# Shaping a nanobody against a DUF3848 protein

A methionine projects from a helix of the target, a DUF3848 domain-containing protein from Lachnospiraceae. Its neighbor is a glutamate, so a binder meets nonpolar surface and negative charge side by side. All structures and effects on binding described here are computed, not measured.

Target: MEEKNPMEEKIKELYESISFLGFNATYSRNNTYVENCRELVPKIQEFAQWFLTNITGLEEGIYQNLADILRDCETALREHDNVLMMDALEQGIAGYLEMFLSEEYFREKEKVYVGKAKEQES

Starting nanobody: QVQLVESGGGSAQPGGSLRLSCAVSGSSSFIIKMGWFRQAPGKQRELVARIKSVIGEINYADSVKGRFTISRDNGWNTVYLQSNSLKPEDSAVYYCNVRPLYRPHDPDGEYWGQGTQVTVSS

The two are predicted to dock like this:
């Protein structure tokens, strides 16, 4: 319990939140995606600060690319650009989060998504 | 634009070995995941092995653990699958898959090779 990285649970929660918003956006196609993402902004910032502080020794382009993705998030919020926000989160931030998620996590997540999709069909 | 070229497939006897290679070309960005999948006729494509670049985690399907080894070169330009102790059930088309790190101006998320046939005599 105390050997867990505190950021590990936050990474899982953020990844699941982004995945869930993307799943529902396919379903409900409306102008509210950016508004629904506002609650994630502090979590995204926390993850990004943690990454830049604790993950060293990677190519400089990886760190600059994260900064570029964060700039896109800010732009999408200001311009209410749902498509830009979806790209920045579902491909951008999610890509960085996935670096820290195990194969076992993805196997279990696939089972959960199939179950939720069946429930939502009804 | 990233292109993947698999090689090293072919025929083998039971208990034999093959070394698959996947060359990554096209001035790609940083690769965050590389892996091998396979698909036998009438079956779904399944993960065989995957390696993550940042944390170095390696994952294998249970059916190949202890027999197959994934590796890559230092520049992440080639990923390999050393396939030992081959069985007829390993017969399939093997696909290389890479996921580059998302860049805001590059919309592609994953790349797949065209596949290389592995056939193990029954």
């Amino acid at each position: 319990m105390e050997e867990k990285n505190p950021m590990e649970e936050k990474i899982k929660e953020l990844y699941e939140s982004i995945s869930f918003l993307g799943f529902n956006a396919t379903y409900s196609r409306n102008n509210t995606y950016v508004e629904n993402c506002r609650e994630l902004v502090p979590k995204i910032q926390e993850f990004a600060q943690w990454f830049l502080t604790n993950i060293t020794g990677l190519e400089e382009g990886i760190y600059q690319n994260l900064a570029d993705i964060l700039r896109d998030c800010e732009t999408a919020l200001r311009e209410h650009d749902n498509v830009l926000m979806m790209d920045a989160l579902e491909q951008g931030i999610a890509g960085y989060l996935e670096m820290f998620l195990s194969e076992e996590y993805f196997r279990e997540k696939e089972k959960v998504y199939v179950g939720k999709a069946k429930e939502q069909e009804s | 634009q990233v292109q993947l070229v698999e090689s090293g497939g072919g025929s083998a006897q039971p208990g034999g070995s093959l070394r698959l290679s996947c060359a990554v070309s096209g001035s790609s960005s940083f690769i965050i995941k590389m892996g091998w999948f396979r698909q036998a006729p009438g079956k779904q494509r399944e993960l065989v092995a995957r390696i993550k670049s940042v944390i170095g985690e390696i994952n294998y399907a249970d059916s190949v653990k202890g027999r197959f080894t994934i590796s890559r070169d230092n520049g992440w330009n080639t990923v390999y699958l050393q396939s030992n102790s081959l069985k007829p059930e390993d017969s399939a088309v093997y696909y290389c898959n890479v996921r580059p790190l998302y860049r805001p101006h590059d919309p592609d998320g994953e790349y797949w090779g065209q596949g290389t046939q592995v056939t193990v005599s029954s």

Numbering runs sequentially along each chain, and mutations always refer to the binder. Initially, binder V54 and L101 rest on that methionine, target M99, while binder K33 and R99 form salt bridges with target E98. Each mutant is made from, and compared with, the best design so far, the incumbent.

## Mutant 1

With F30→H, N59→R and R99→I, predicted affinity decreases. In the incumbent, F30 lies against target I62 and N59 against target E103. Isoleucine cannot reproduce the salt bridge from R99 to target E98, a plausible cost, although the mutant's pose is uncertain.

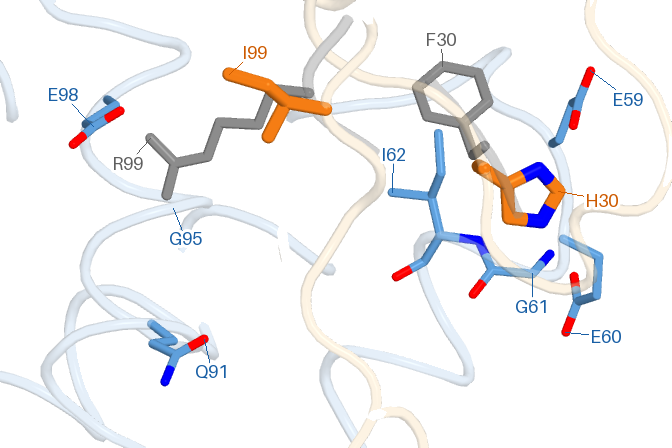
F30→H and R99→I near target I62 and E98, with old side chains gray, new ones orange and target residues blue. Only one of the repeated predictions is pictured each time, with dashes for its possible hydrogen bonds; only those that persist from model to model count as bonds in the text.

## Mutant 2

The combination V54→P, Y102→H and D108→F scores below the incumbent. In CDR3, Y102 covers target I69, Q91 and G92, while D108 only grazes Q91. Histidine offers less surface, and proline may disturb CDR2 beside target M99, but no reliable pose confirms either idea.

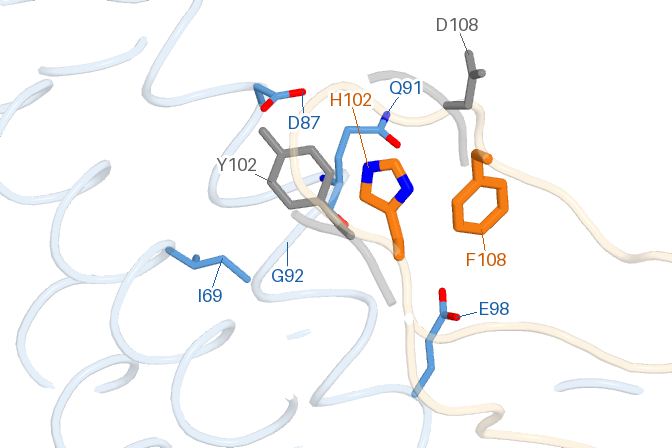
Y102→H and D108→F with target I69, Q91 and G92.

## Mutant 3

Computed binding goes down with F30→M, K33→R and R99→Y. The partners of target E98 change, and the ring on target I62 disappears. The mutant cannot be placed reliably, but keeping a positive charge at binder position 33 is evidently insufficient here.

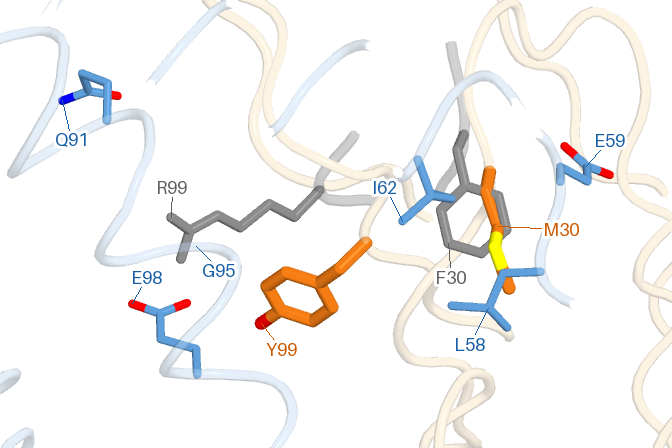
F30→M and R99→Y with target I62, G95 and E98.

## Mutant 4

Together, K33→L, L101→D and R103→G are computed to be strongly unfavorable. The new geometry is unclear. Leucine cannot pair ionically with target E98, and aspartate puts charge where binder L101 touches target I62, Y96 and M99. R103 hardly reaches the target, though glycine could loosen its loop.

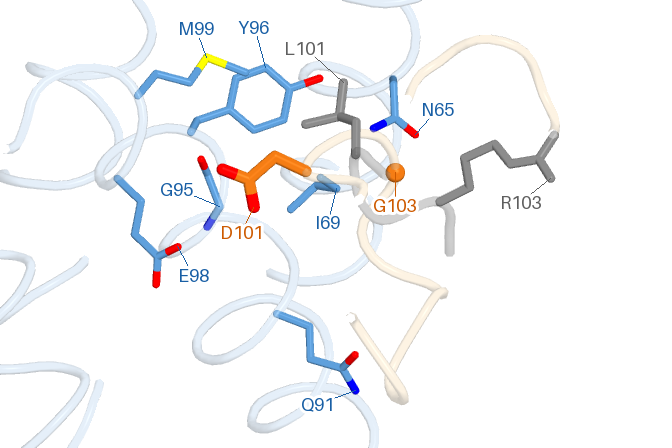
L101→D and R103→G, laid onto the incumbent's pose, near target N65, Y96 and M99.

## Mutant 5

F30→Y, V54→I and Y102→P lower predicted affinity. The first two are conservative. Proline is more drastic, removing the ring that lies on target I69 and Q91 and restricting a backbone that hydrogen-bonds to target N65. Without a dependable pose, it remains only a suspect.

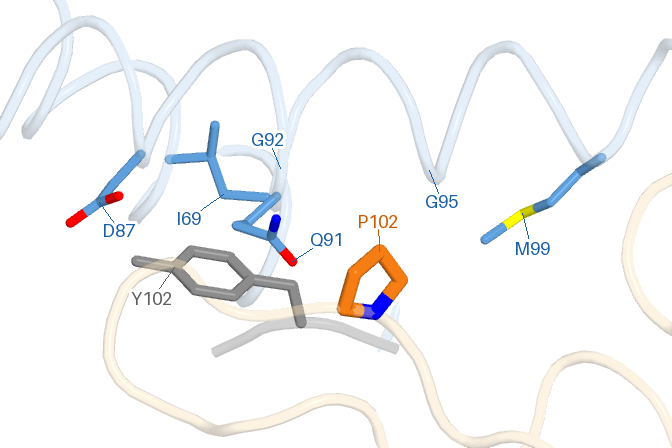
Y102→P with target I69, Q91 and G92.

## Mutant 6

With I32→L, D108→Y and G109→N, the modelled interface improves greatly. The pose shifts, and three largely idle positions engage. L32 settles onto target G95, Y96 and M99, and Y108 lies along the target strand K116–K118. N109 hydrogen-bonds to the backbone of target E90, V114 and K116, and also pairs its own backbone with K116.

An amide can both donate and accept hydrogen bonds, which suits exposed backbone. Recruiting this strand probably helps, though no mutation is isolated. All three carry forward in the new incumbent.

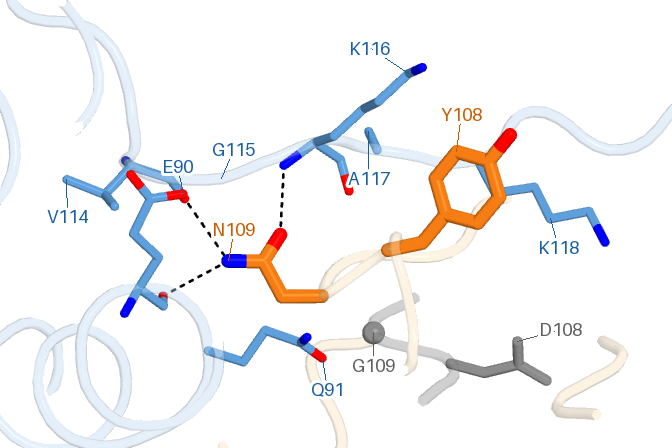
G109→N and D108→Y with target E90, Q91 and V114–K118.

## Mutant 7

Predicted affinity decreases sharply with F30→E, K52→Y and L101→E. E30 replaces a ring touching target E59 and I62 with a negative charge near E59, suggesting repulsion. Y52 hydrogen-bonds to the backbone of target E98, whereas K52 reaches that of target L101. Binder position 101 keeps its contact with target N65.

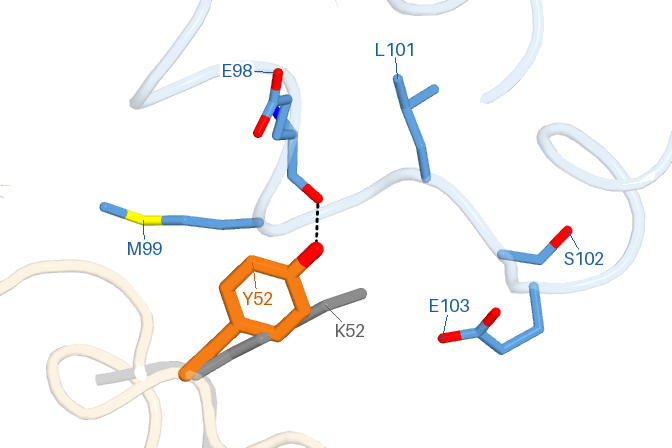
K52→Y with target E98, M99 and L101.

## Mutant 8

The set F30→W, I55→L and Y102→M scores far below the incumbent. Y102 now sits among target I69, D87, A88, Q91 and G92 and hydrogen-bonds to target D72. Methionine lacks both its ring and its hydroxyl. The other mutations may disturb packing on target I62 and F100, but the pose is unresolved.

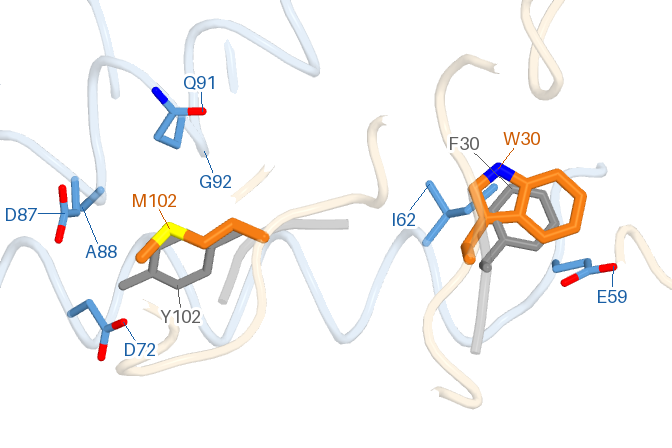
Y102→M and F30→W with target I62, D72 and Q91.

## Mutant 9

Computed binding falls steeply with R99→H, Y102→D and Y108→H. No trustworthy pose emerges, so we reason from the incumbent. Short, mostly neutral histidine is a poor substitute for arginine at target E98, and aspartate would face the acidic target D72 and D87. H108 also offers the target strand a smaller ring.

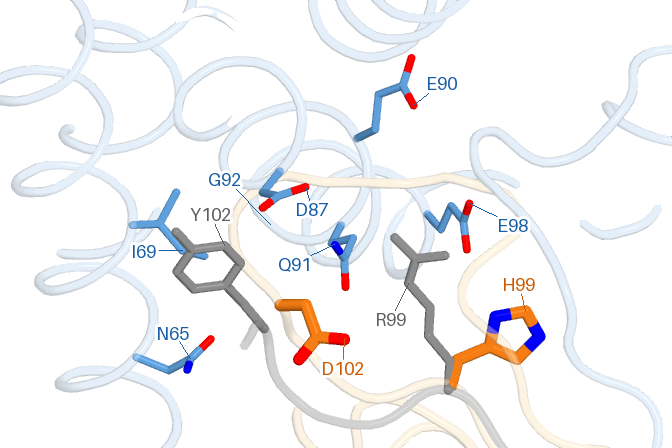
Y102→D and R99→H, superposed on the incumbent's pose, near target D87, Q91 and E98.

## Mutant 10

Under L32→W, Y102→N and Y108→M, the modelled interface deteriorates badly. The binder shifts, and W32 touches target E98 and M99, leaving G95 and Y96. N102 replaces the tyrosine's broad packing with a hydrogen bond to target Q91, and M108 makes no lasting contact. Losing both tyrosines plausibly unseats CDR3.

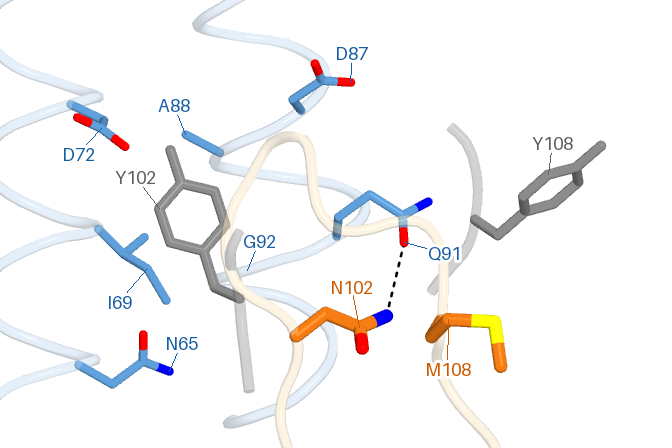
Y102→N and Y108→M with target I69, D72 and Q91.

## Mutant 11

R50→L, Y102→L and Y108→N are computed to be highly unfavorable. In a shifted pose, L50 still touches target E103 but cannot form the salt bridge. L102 merely brushes target Q91, and N108 lets go of the strand. Hydrophobicity alone seems not to reproduce the fit of Y102.

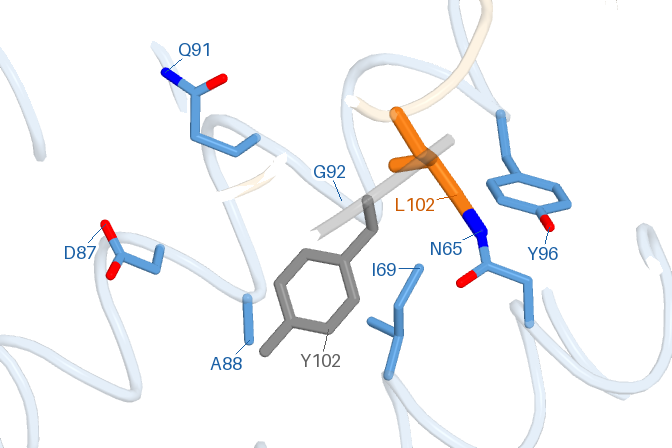
Y102→L with target I69, A88 and Q91.

## Mutant 12

Predicted affinity increases with K33→M, V54→L and L101→E. M33 gives up the salt bridge to target E98 but packs against E98, M99 and Y113. The longer L54 reaches target I62 and Y96 while retaining F51 and M99. Better nonpolar filling is the likely explanation, since E101 only skims target N65.

Notice that L101→E also appears in mutant 7: a group's outcome says little about each member. All three mutations enter the incumbent.

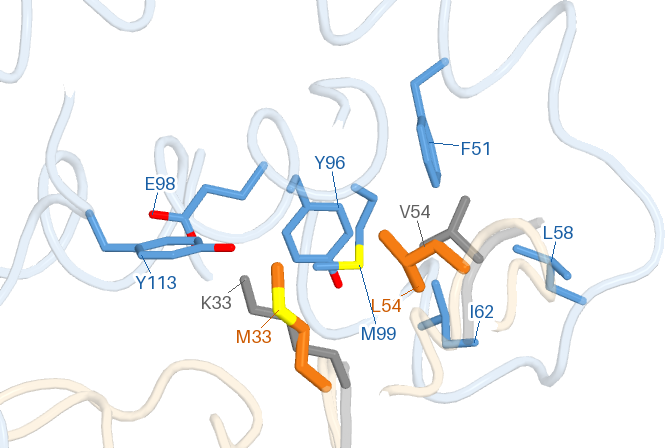
V54→L and K33→M with target F51, Y96, M99 and Y113.

## Mutant 13

With L54→V, R99→L and Y108→Q, computed binding goes down. Valine loses target F51 and Y96, and L99 touches target G95 but forfeits the salt bridge to E98. Q108 leaves the strand, and the unchanged N109 loses its backbone pairing with target K116, suggesting that these CDR3 residues hold one another in place.

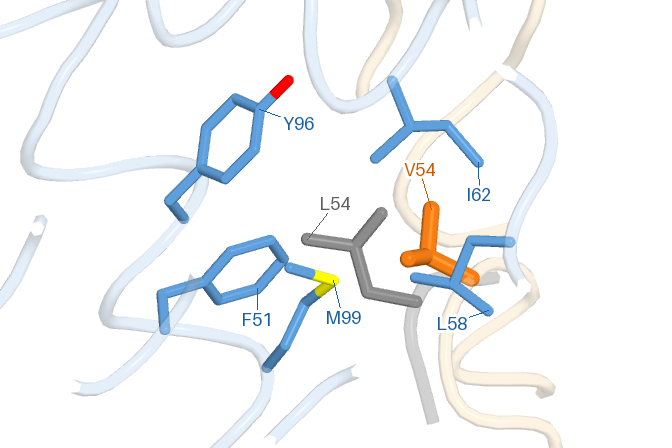
L54→V with target F51, L58, I62, Y96 and M99.

## Mutant 14

The mutant carrying S53→T, P104→R and E110→N scores above the incumbent. Where proline scarcely reaches, R104 forms a salt bridge with target D72 and leans on L84. N110 keeps the backbone pairing with target K118 and adds contact with Y113. Either could explain the gain, whereas T53, like serine, stays marginal at target M99. All three are retained.

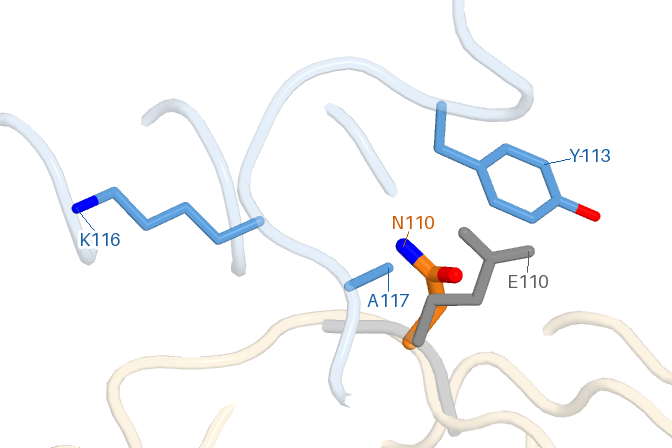
E110→N with target Y113, K116 and A117.

## Mutant 15

M33→W, T53→I and D106→L bring a large decrease in predicted affinity. W33 hydrogen-bonds to target E98 but loses Y113, I53 makes no stable contact, and L106 drops a backbone hydrogen bond to target Q91. Framework residues F37 and R45 also part from target V112 and E119. The bulky indole may displace this target segment.

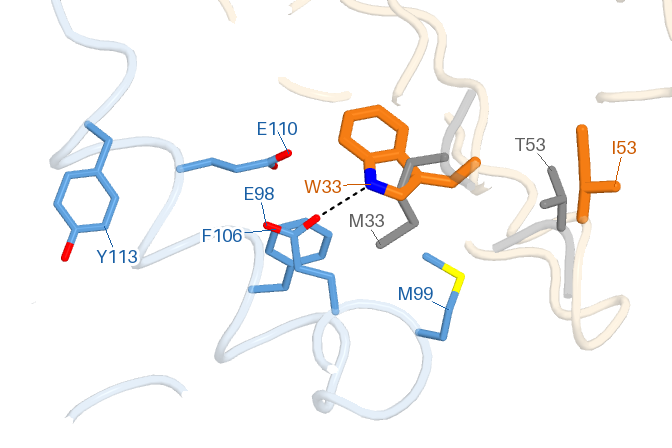
M33→W and T53→I with target E98, M99, F106 and Y113.

## Mutant 16

The modelled interface deteriorates severely with P107→S, N110→D and Y111→W. None of the new residues holds the target steadily. P107 has little contact to lose, but N110 pairs with the backbone of target K118 and Y111 rests against that residue. Added charge or bulk may prevent the strands from aligning.

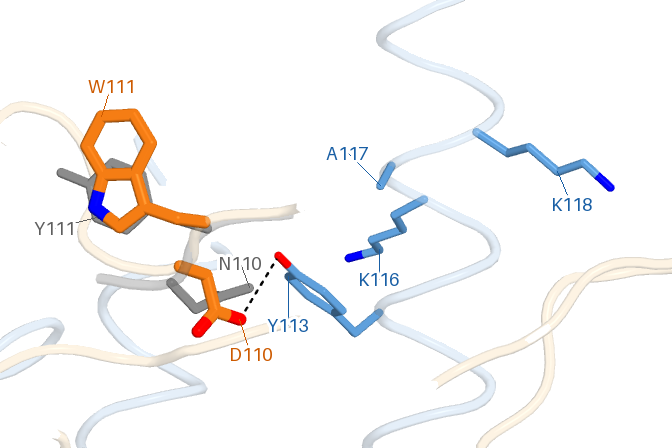
N110→D and Y111→W with target Y113 and K116–K118.

## The final design

Mutant 14 is the best overall. It combines the mutations of mutants 6, 12 and 14, has a confidently modelled interface, and far exceeds the start in predicted affinity.

Final nanobody: QVQLVESGGGSAQPGGSLRLSCAVSGSSSFILMMGWFRQAPGKQRELVARIKTLIGEINYADSVKGRFTISRDNGWNTVYLQSNSLKPEDSAVYYCNVRPEYRRHDPYNNYWGQGTQVTVSS

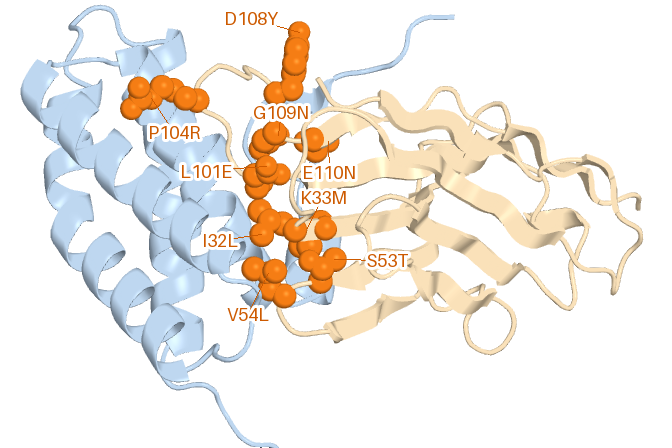
The final complex, with the target pale blue, the binder pale orange and side chains that differ from the start as orange spheres.

## What this target wants

On the helices around target I62, Y96 and M99, the predictions favor nonpolar side chains: binder F30, L32, M33 and L54. They also favor tyrosine at binder position 102, whose ring packs broadly while its hydroxyl can reach target D72. Arginines at binder positions 50, 99 and 104 complement target E103, E98 and D72, respectively.

Along target Y113–K118, the favored CDR3 combines aromatic packing from Y108 and Y111 with hydrogen bonds from N109 and N110, and framework W112 extends the backbone pairing.

The predictions discourage replacing binder R99, Y102 or Y108, placing an acid near target E59, and putting tryptophan at binder positions 32, 33 or 111. Because every mutant carries several mutations, each of these preferences remains an inference.